The binder, a nanobody, covers a patch of strands and adjoining loops on a cupin protein, where exposed hydrophobic side chains are bordered by polar and charged ones. All structures and outcomes described here are a model's predictions and have not been verified by measurement.

Target sequence: MQCVELNPVGNFDPWEQKMIDELFHQEISPSLGGRLVFENESVKLWDIKLIPGERIPFRKHFTNFSCVCTTGGLTLTRSGNGKISMVKINPGDTEYFEFEGKNHIYDLENIGEESILINILEYKKNNIGKQLLFSD

Starting binder: QVQLQESGGGLVQPGGSLRLSCAASGSISSIDVRGWYRQTPGNQRELVATIIPRNRTFYADSLKGRFTISRENAENTVYLQMNSLKPEDTAIYYCKYIKFANNEPEEDYWGQGTQVTVSS

Predicted complex (target, then binder):
């Protein structure tokens, strides 16, 4: 996966007004996005399909999650802090994201010529890690 | 390796126009980020315009409406059309090429720069 910064943190000069309006003047969804495919007491599984030109509006998340992009693709992502990045995703690229006490607001737009398929495994609150704590 | 050839700079009167060109050759990738930056003495290079796949463009807000970035696929060339030029547009203009390769870090390439001077 290759990431290129097109616009630095704090700079909203090149932003389209509709994106500024969405970010600052509309409710931001707490969902990771896509279709909920499975859920139990430990995890949620999400299924995202982005056709060329399609965009997932700004989201924020409060959980750890892993994702895999089976197709690969070319995306544009805007962060709530003004950063804009282009990301080239190779087929099968897999990432893990930890929520470290602060919300990251971001969108995702398919700027490539093929549909992008992403599966997200969202972990409900740190169930696994609690069993490893040492206590007095 | 990617080679960049900038052209089209020069001296122009206020209110005039110039068109900068940046031809790319060598090991060109199908996915790239192309752009123009400018630099005055004693200052950092500043973004002028960027073009990415699907002809999406990004401009410094103060330049929007006067400058237009475009690309011609057949020639691997990007252009910067600069209209209504002002003395404060005087700078060295650099083109930038970011090459994407499968499973490798992206590679940045810079042109050597072309001087634009706006004076009466």
């Amino acid at each position: 996966m290759q990431c290129v910064e097109l616009n630095p943190v704090g700079n909203f000069d090149p932003w389209e007004q509709k994106m500024i309006d969405e970010l600052f003047h509309q409710e931001i969804s707490p969902s990771l996005g896509g279709r909920l495919v499975f859920e139990n007491e430990s995890v949620k599984l999400w299924d995202i399909k982005l056709i060329p030109g399609e965009r997932i509006p700004f989201r924020k998340h409060f959980t750890n999650f892993s994702c895999v992009c089976t197709t690969g693709g070319l995306t544009l992502t805007r962060s709530g802090n003004g950063k804009i990045s282009m990301v080239k995703i190779n087929p099968g690229d897999t990432e893990y994201f930890e929520f470290e006490g602060k919300n990251h607001i971001y969108d995702l737009e398919n700027i490539g010529e093929e549909s992008i398929l992403i599966n997200i495994l969202e972990y409900k609150k740190n169930n696994i890690g609690k069993q490893l704590l040492f206590s007095d | 390796q990617v080679q960049l050839q900038e052209s089209g700079g020069g001296l122009v009167q206020p209110g005039g126009s110039l068109r900068l060109s940046c031809a790319a050759s060598g090991s060109i990738s199908s996915i790239d980020v192309r752009g123009w930056y400018r630099q005055t003495p004693g200052n950092q290079r500043e973004l002028v315009a960027t073009i990415i796949p699907r002809n999406r463009t990004f401009y410094a807000d103060s330049l929007k409406g006067r400058f237009t970035i475009s690309r011609e696929n057949a020639e691997n060339t990007v252009y910067l059309q600069m209209n209504s030029l002002k003395p404060e547009d005087t700078a060295i203009y650099y083109c930038k090429y970011i090459k994407f390769a499968n499973n490798e870090p992206e590679e940045d390439y810079w042109g050597q720069g072309t001087q634009v001077t706006v004076s009466s």

Numbering is sequential along each chain, not by an antibody scheme, and every change is to the binder. The target's V4, L6, L74, L76, I84 and M86 form the hydrophobic patch. The starting design is the first running best.

Round 1 makes R56S and F58P in CDR2. R56 forms a salt bridge with target E109, near the like-charged R78, and F58 rests on target L6, L76 and I84. The pair is predicted to hurt binding severely. The variant has no reliable pose, plausibly because it gives up both a charge pair and an aromatic cover for the patch.

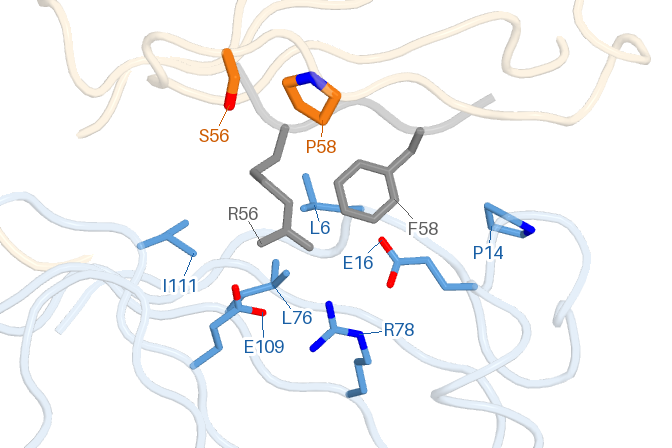
R56S and F58P laid onto the earlier pose near target L6, L76, R78 and E109, with old side chains gray, new ones orange and target residues blue. The close-ups each come from a single predicted structure, whose polar contacts are dashed; the text follows the consensus of the predictions, so the two can differ.

Round 2 makes F100R and A101P in CDR3. F100 lies against target Q2, V4, M86 and K88, and the A101 backbone hydrogen-bonds to Q2. With these changes in place, predicted binding falls sharply. The model cannot place the binder with confidence. Arginine may suit a greasy site beside a lysine poorly, and proline restricts the backbone.

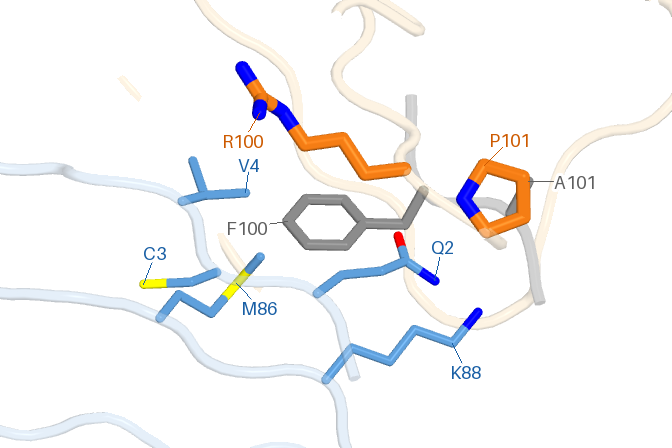
F100R and A101P with target Q2, V4, M86 and K88.

Round 3 makes I52Y in CDR2, where isoleucine contacts target L6 and M86. Carrying it, the binder is predicted to be greatly impaired. Again no dependable pose emerges, suggesting that this central site cannot accommodate tyrosine's shape or hydroxyl.

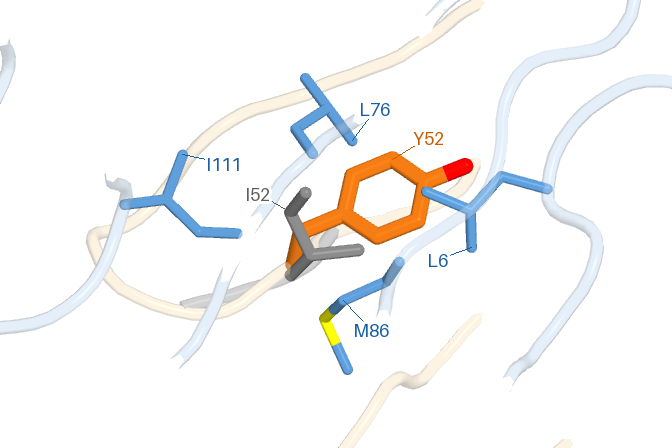
I52Y laid onto the earlier pose, with target L6, L76 and M86.

Round 4 makes P53V in CDR2 and E104L in CDR3. P53 touches target L74, and the E104 backbone hydrogen-bonds to target Q2. The variant is computed to bind more tightly and becomes the running best. V53 reaches both L74 and I111 of the target, while L104 keeps the backbone bond. Wider hydrophobic contact may help, although neither change is tested alone.

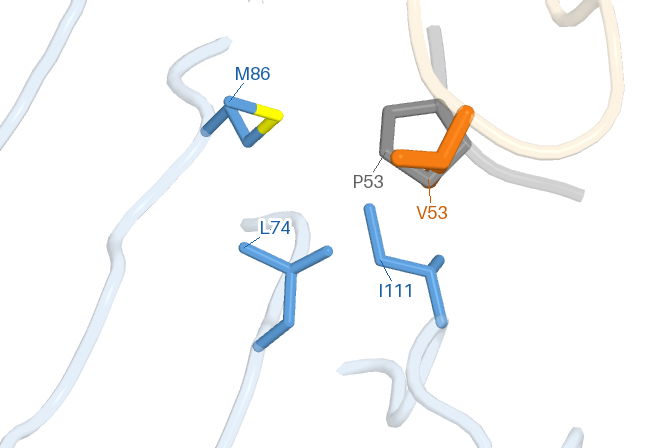
P53V with target L74, M86 and I111.

Round 5 makes V33A in CDR1 and R56G. V33 sits on target V4, L6 and M86, and R56 pairs with target E109. In silico, the changes should lower affinity. A33 retains only M86 and G56 has no steady contact, so lost packing and the lost salt bridge are both plausible causes.

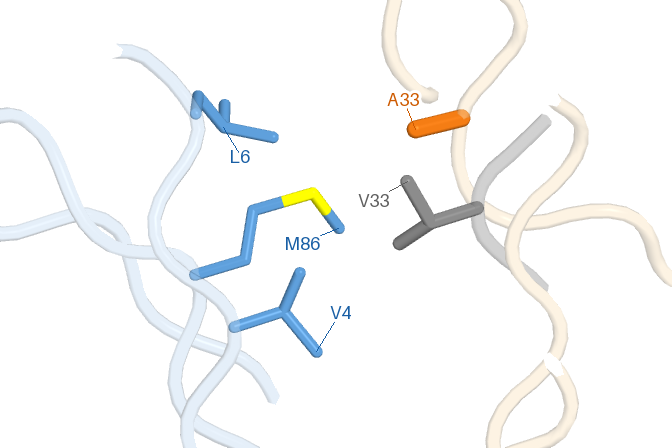
V33A with target V4, L6 and M86.

Round 6 makes I98L and N102L in CDR3. I98 contacts target V4, and N102 hydrogen-bonds to target K88. Introduced into the running best, they produce a predicted loss in binding. L98 still meets V4, but L102 cannot form the hydrogen bond and only grazes the surface. Binder V33 also loses target V4 and L6, so the cost may extend beyond that bond.

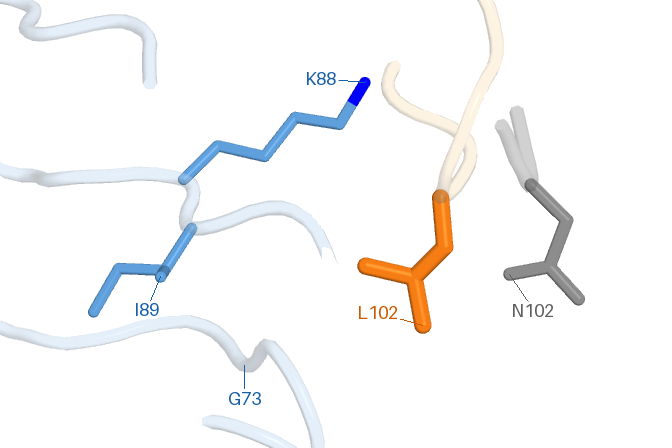
N102L, with the old binder laid onto the new pose, beside target G73, K88 and I89.

Round 7 makes N103Y and E106P in CDR3. N103 just brushes target N90, as E106 does target Q2 and C3. In the model, the pair seems to help binding, and it is carried forward. Y103 lies against N90 and hydrogen-bonds to it through its own backbone, while also bonding to the backbone of target P91. P106 settles on Q2. The gain may come from firmer contacts at the rim or from a stiffer loop.

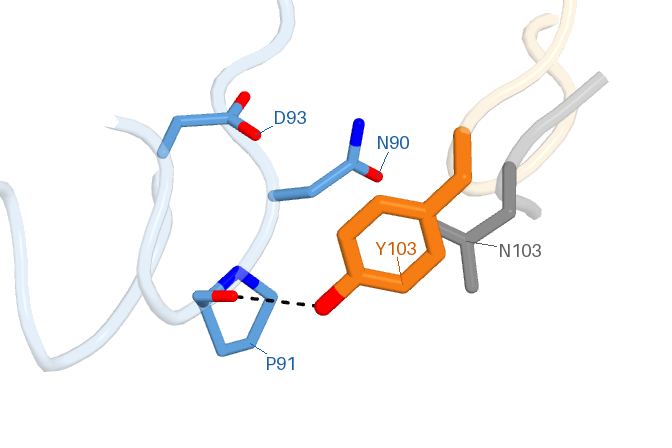
N103Y with target N90, P91 and D93.

Round 8 makes F100W, where phenylalanine now touches target Q2, V4, L74, M86 and K88. With tryptophan in place, predicted binding falls. W100 gives up L74, adds target C3 and V87, and hydrogen-bonds to Q2. However, binder Y103 loses both its hydrogen bonds, and binder Y59 loses its backbone bond to target N11. In this background, the larger ring may unsettle contacts elsewhere.

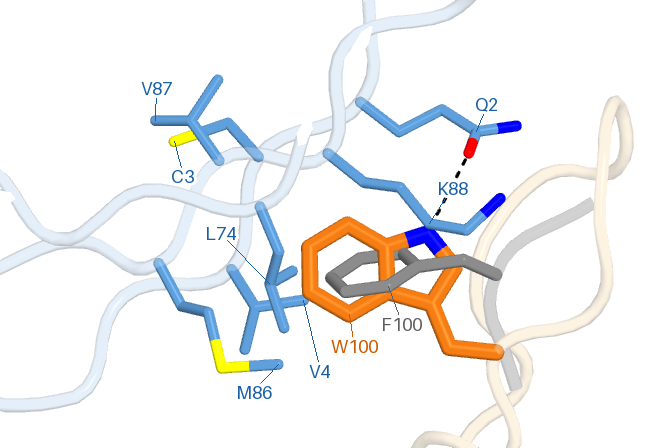
F100W with target Q2, C3, V4, M86, V87 and K88.

Round 9 makes R56H, replacing the salt-bridge partner of target E109. The binder carrying it is predicted to be impaired. H56 hydrogen-bonds to E109 and touches target L76, but a shorter, mostly neutral side chain probably cannot replace the charge pair. This fits the earlier losses involving serine and glycine here.

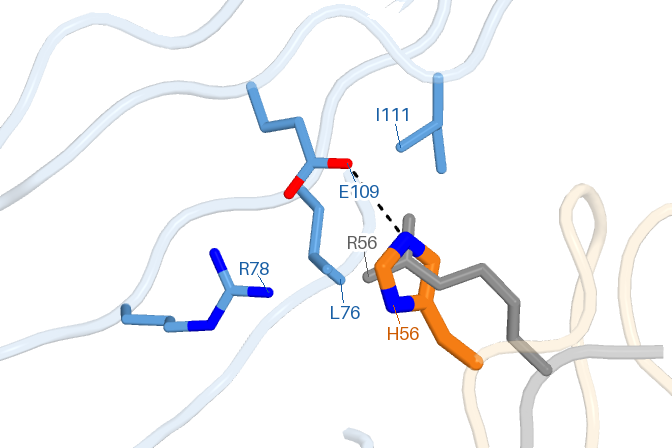
R56H with target L76, R78 and E109.

Round 10 makes F58L and Y59D in CDR2. F58 covers target L6 and I84, and the Y59 backbone bonds to target N11. The variant and the running best are expected to bind about equally, so the latter stays. L58 keeps only L6, and D59 skims target D13 and P14. New framework contacts, including binder Y37 with the backbone of target L6, may offset the losses.

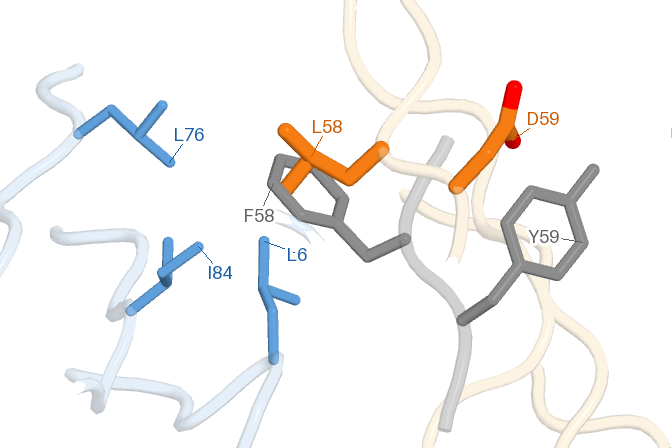
F58L and Y59D with target L6, L76 and I84.

Round 11 makes L104V, at a position that now hardly reaches target Q2. In silico, this should not appreciably alter affinity, and it is not kept. V104 bonds to Q2 through its backbone, as glutamate and leucine have done, suggesting that the side chain matters little.

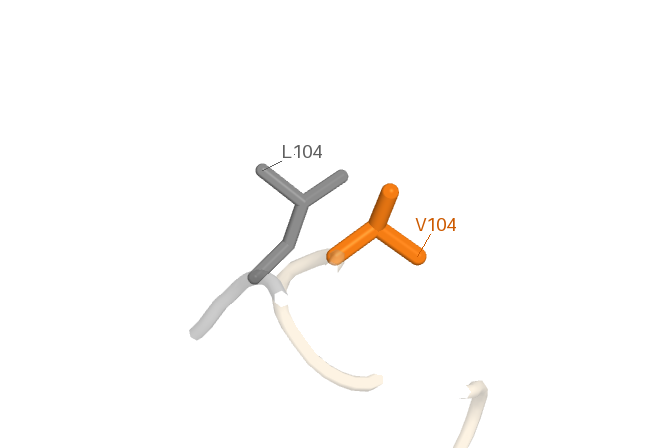
L104V, with no target residue close enough to be drawn.

Round 12 makes T50H in CDR2, where threonine makes only glancing contact with target L6. It produces a predicted gain in binding and joins the running best. H50 presses against L6 and hydrogen-bonds to its backbone, and binder V33 regains contact with L6. Histidine probably has the reach and the polar ring needed to engage both parts of this strand residue.

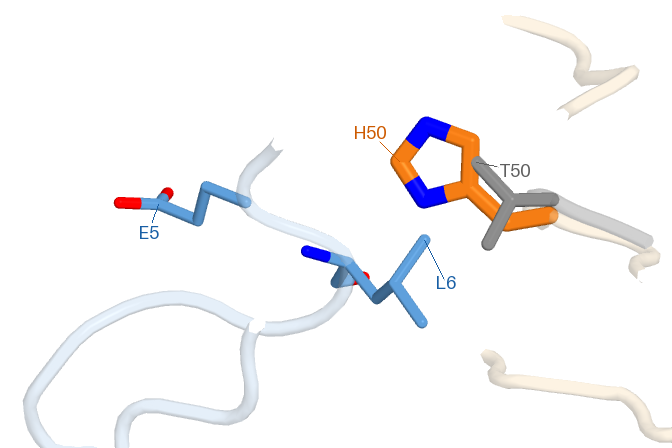
T50H with target E5 and L6.

Round 13 makes V33L and Y59D. V33 rests on target L6, while Y59 only skirts target N7, N11 and P14. The pair seems not to matter for predicted binding and is set aside. L33 adds target M86, and D59 remains peripheral. The extra packing brings no net gain, for reasons the contacts leave unclear.

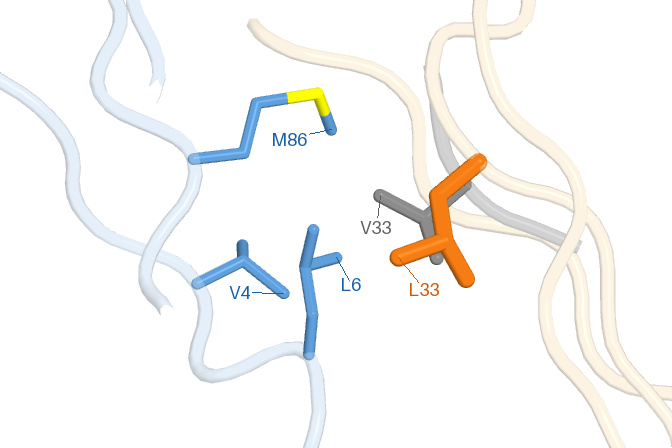
V33L with target V4, L6 and M86.

Round 14 makes D32L in CDR1 together with F100W. D32 scarcely reaches target M86, and F100 contacts target Q2, V4, L74, M86 and K88. With both in place, predicted binding rises, giving a new running best. L32 and binder V33 now lie on M86, W100 extends to target C3 and V87, and binder Y103 keeps its hydrogen bonds. Replacing a carboxylate beside methionine with leucine is plausibly favorable. F100W alone was predicted to weaken binding, so its value may depend on L32 or on H50, which was then absent.

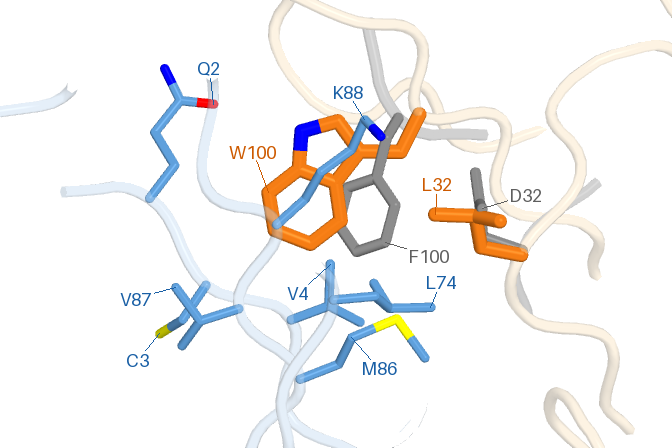
D32L and F100W with target Q2, V4, M86, V87 and K88.

Round 15 makes I52L and I98L. I52 spans target L6, L76 and M86, and I98 touches target V4. The resulting binder is predicted to be strongly impaired. L98 keeps V4, but L52 holds only L6, and binder V53 and P106 lose target I111 and Q2, respectively. Position 52 may need isoleucine's particular shape, consistent with the tyrosine result, although I98L appears in two losing pairs and may contribute.

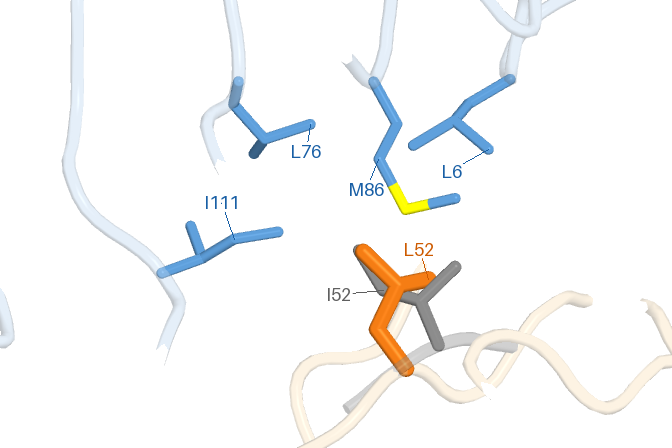
I52L with target L6, L76 and M86.

The best design overall comes from round 14 and carries D32L, T50H, P53V, F100W, N103Y, E104L and E106P. It is predicted to bind far better than the start, with a confidently modelled interface.

Final binder: QVQLQESGGGLVQPGGSLRLSCAASGSISSILVRGWYRQTPGNQRELVAHIIVRNRTFYADSLKGRFTISRENAENTVYLQMNSLKPEDTAIYYCKYIKWANYLPPEDYWGQGTQVTVSS

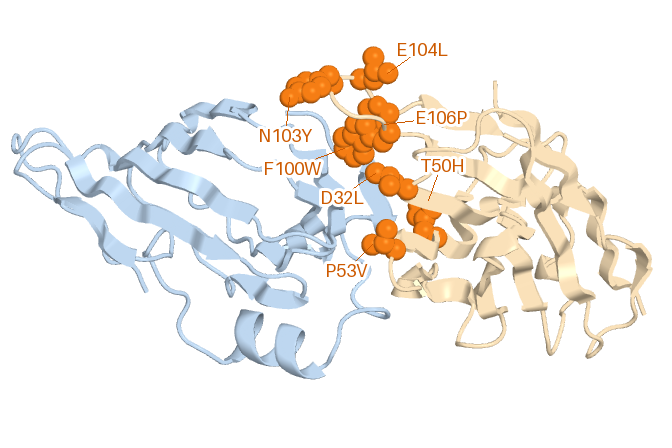
The final complex, with the target pale blue, the binder pale orange and the side chains that differ from the start as orange spheres.

For this target, the predictions favor close-fitting hydrophobic cover of V4, L6 and M86. The binder supplies it with aliphatic residues at 32 and 33, isoleucine at 52 and 98, a sizeable nonpolar residue at 58, and an aromatic ring at 100, where tryptophan is favored only in context. V53 extends the cover to target I111.

Around this core, the predictions favor specific polar partners: binder H50 for the backbone of target L6, R56 for target E109 and, less certainly, N102 for target K88 and Y103 for target N90 and P91. Binder positions 59 and 104 appear tolerant. The model disfavors replacing I52 or R56, as well as the combinations that shrink 33, put proline at 58 or 101, or place arginine at 100.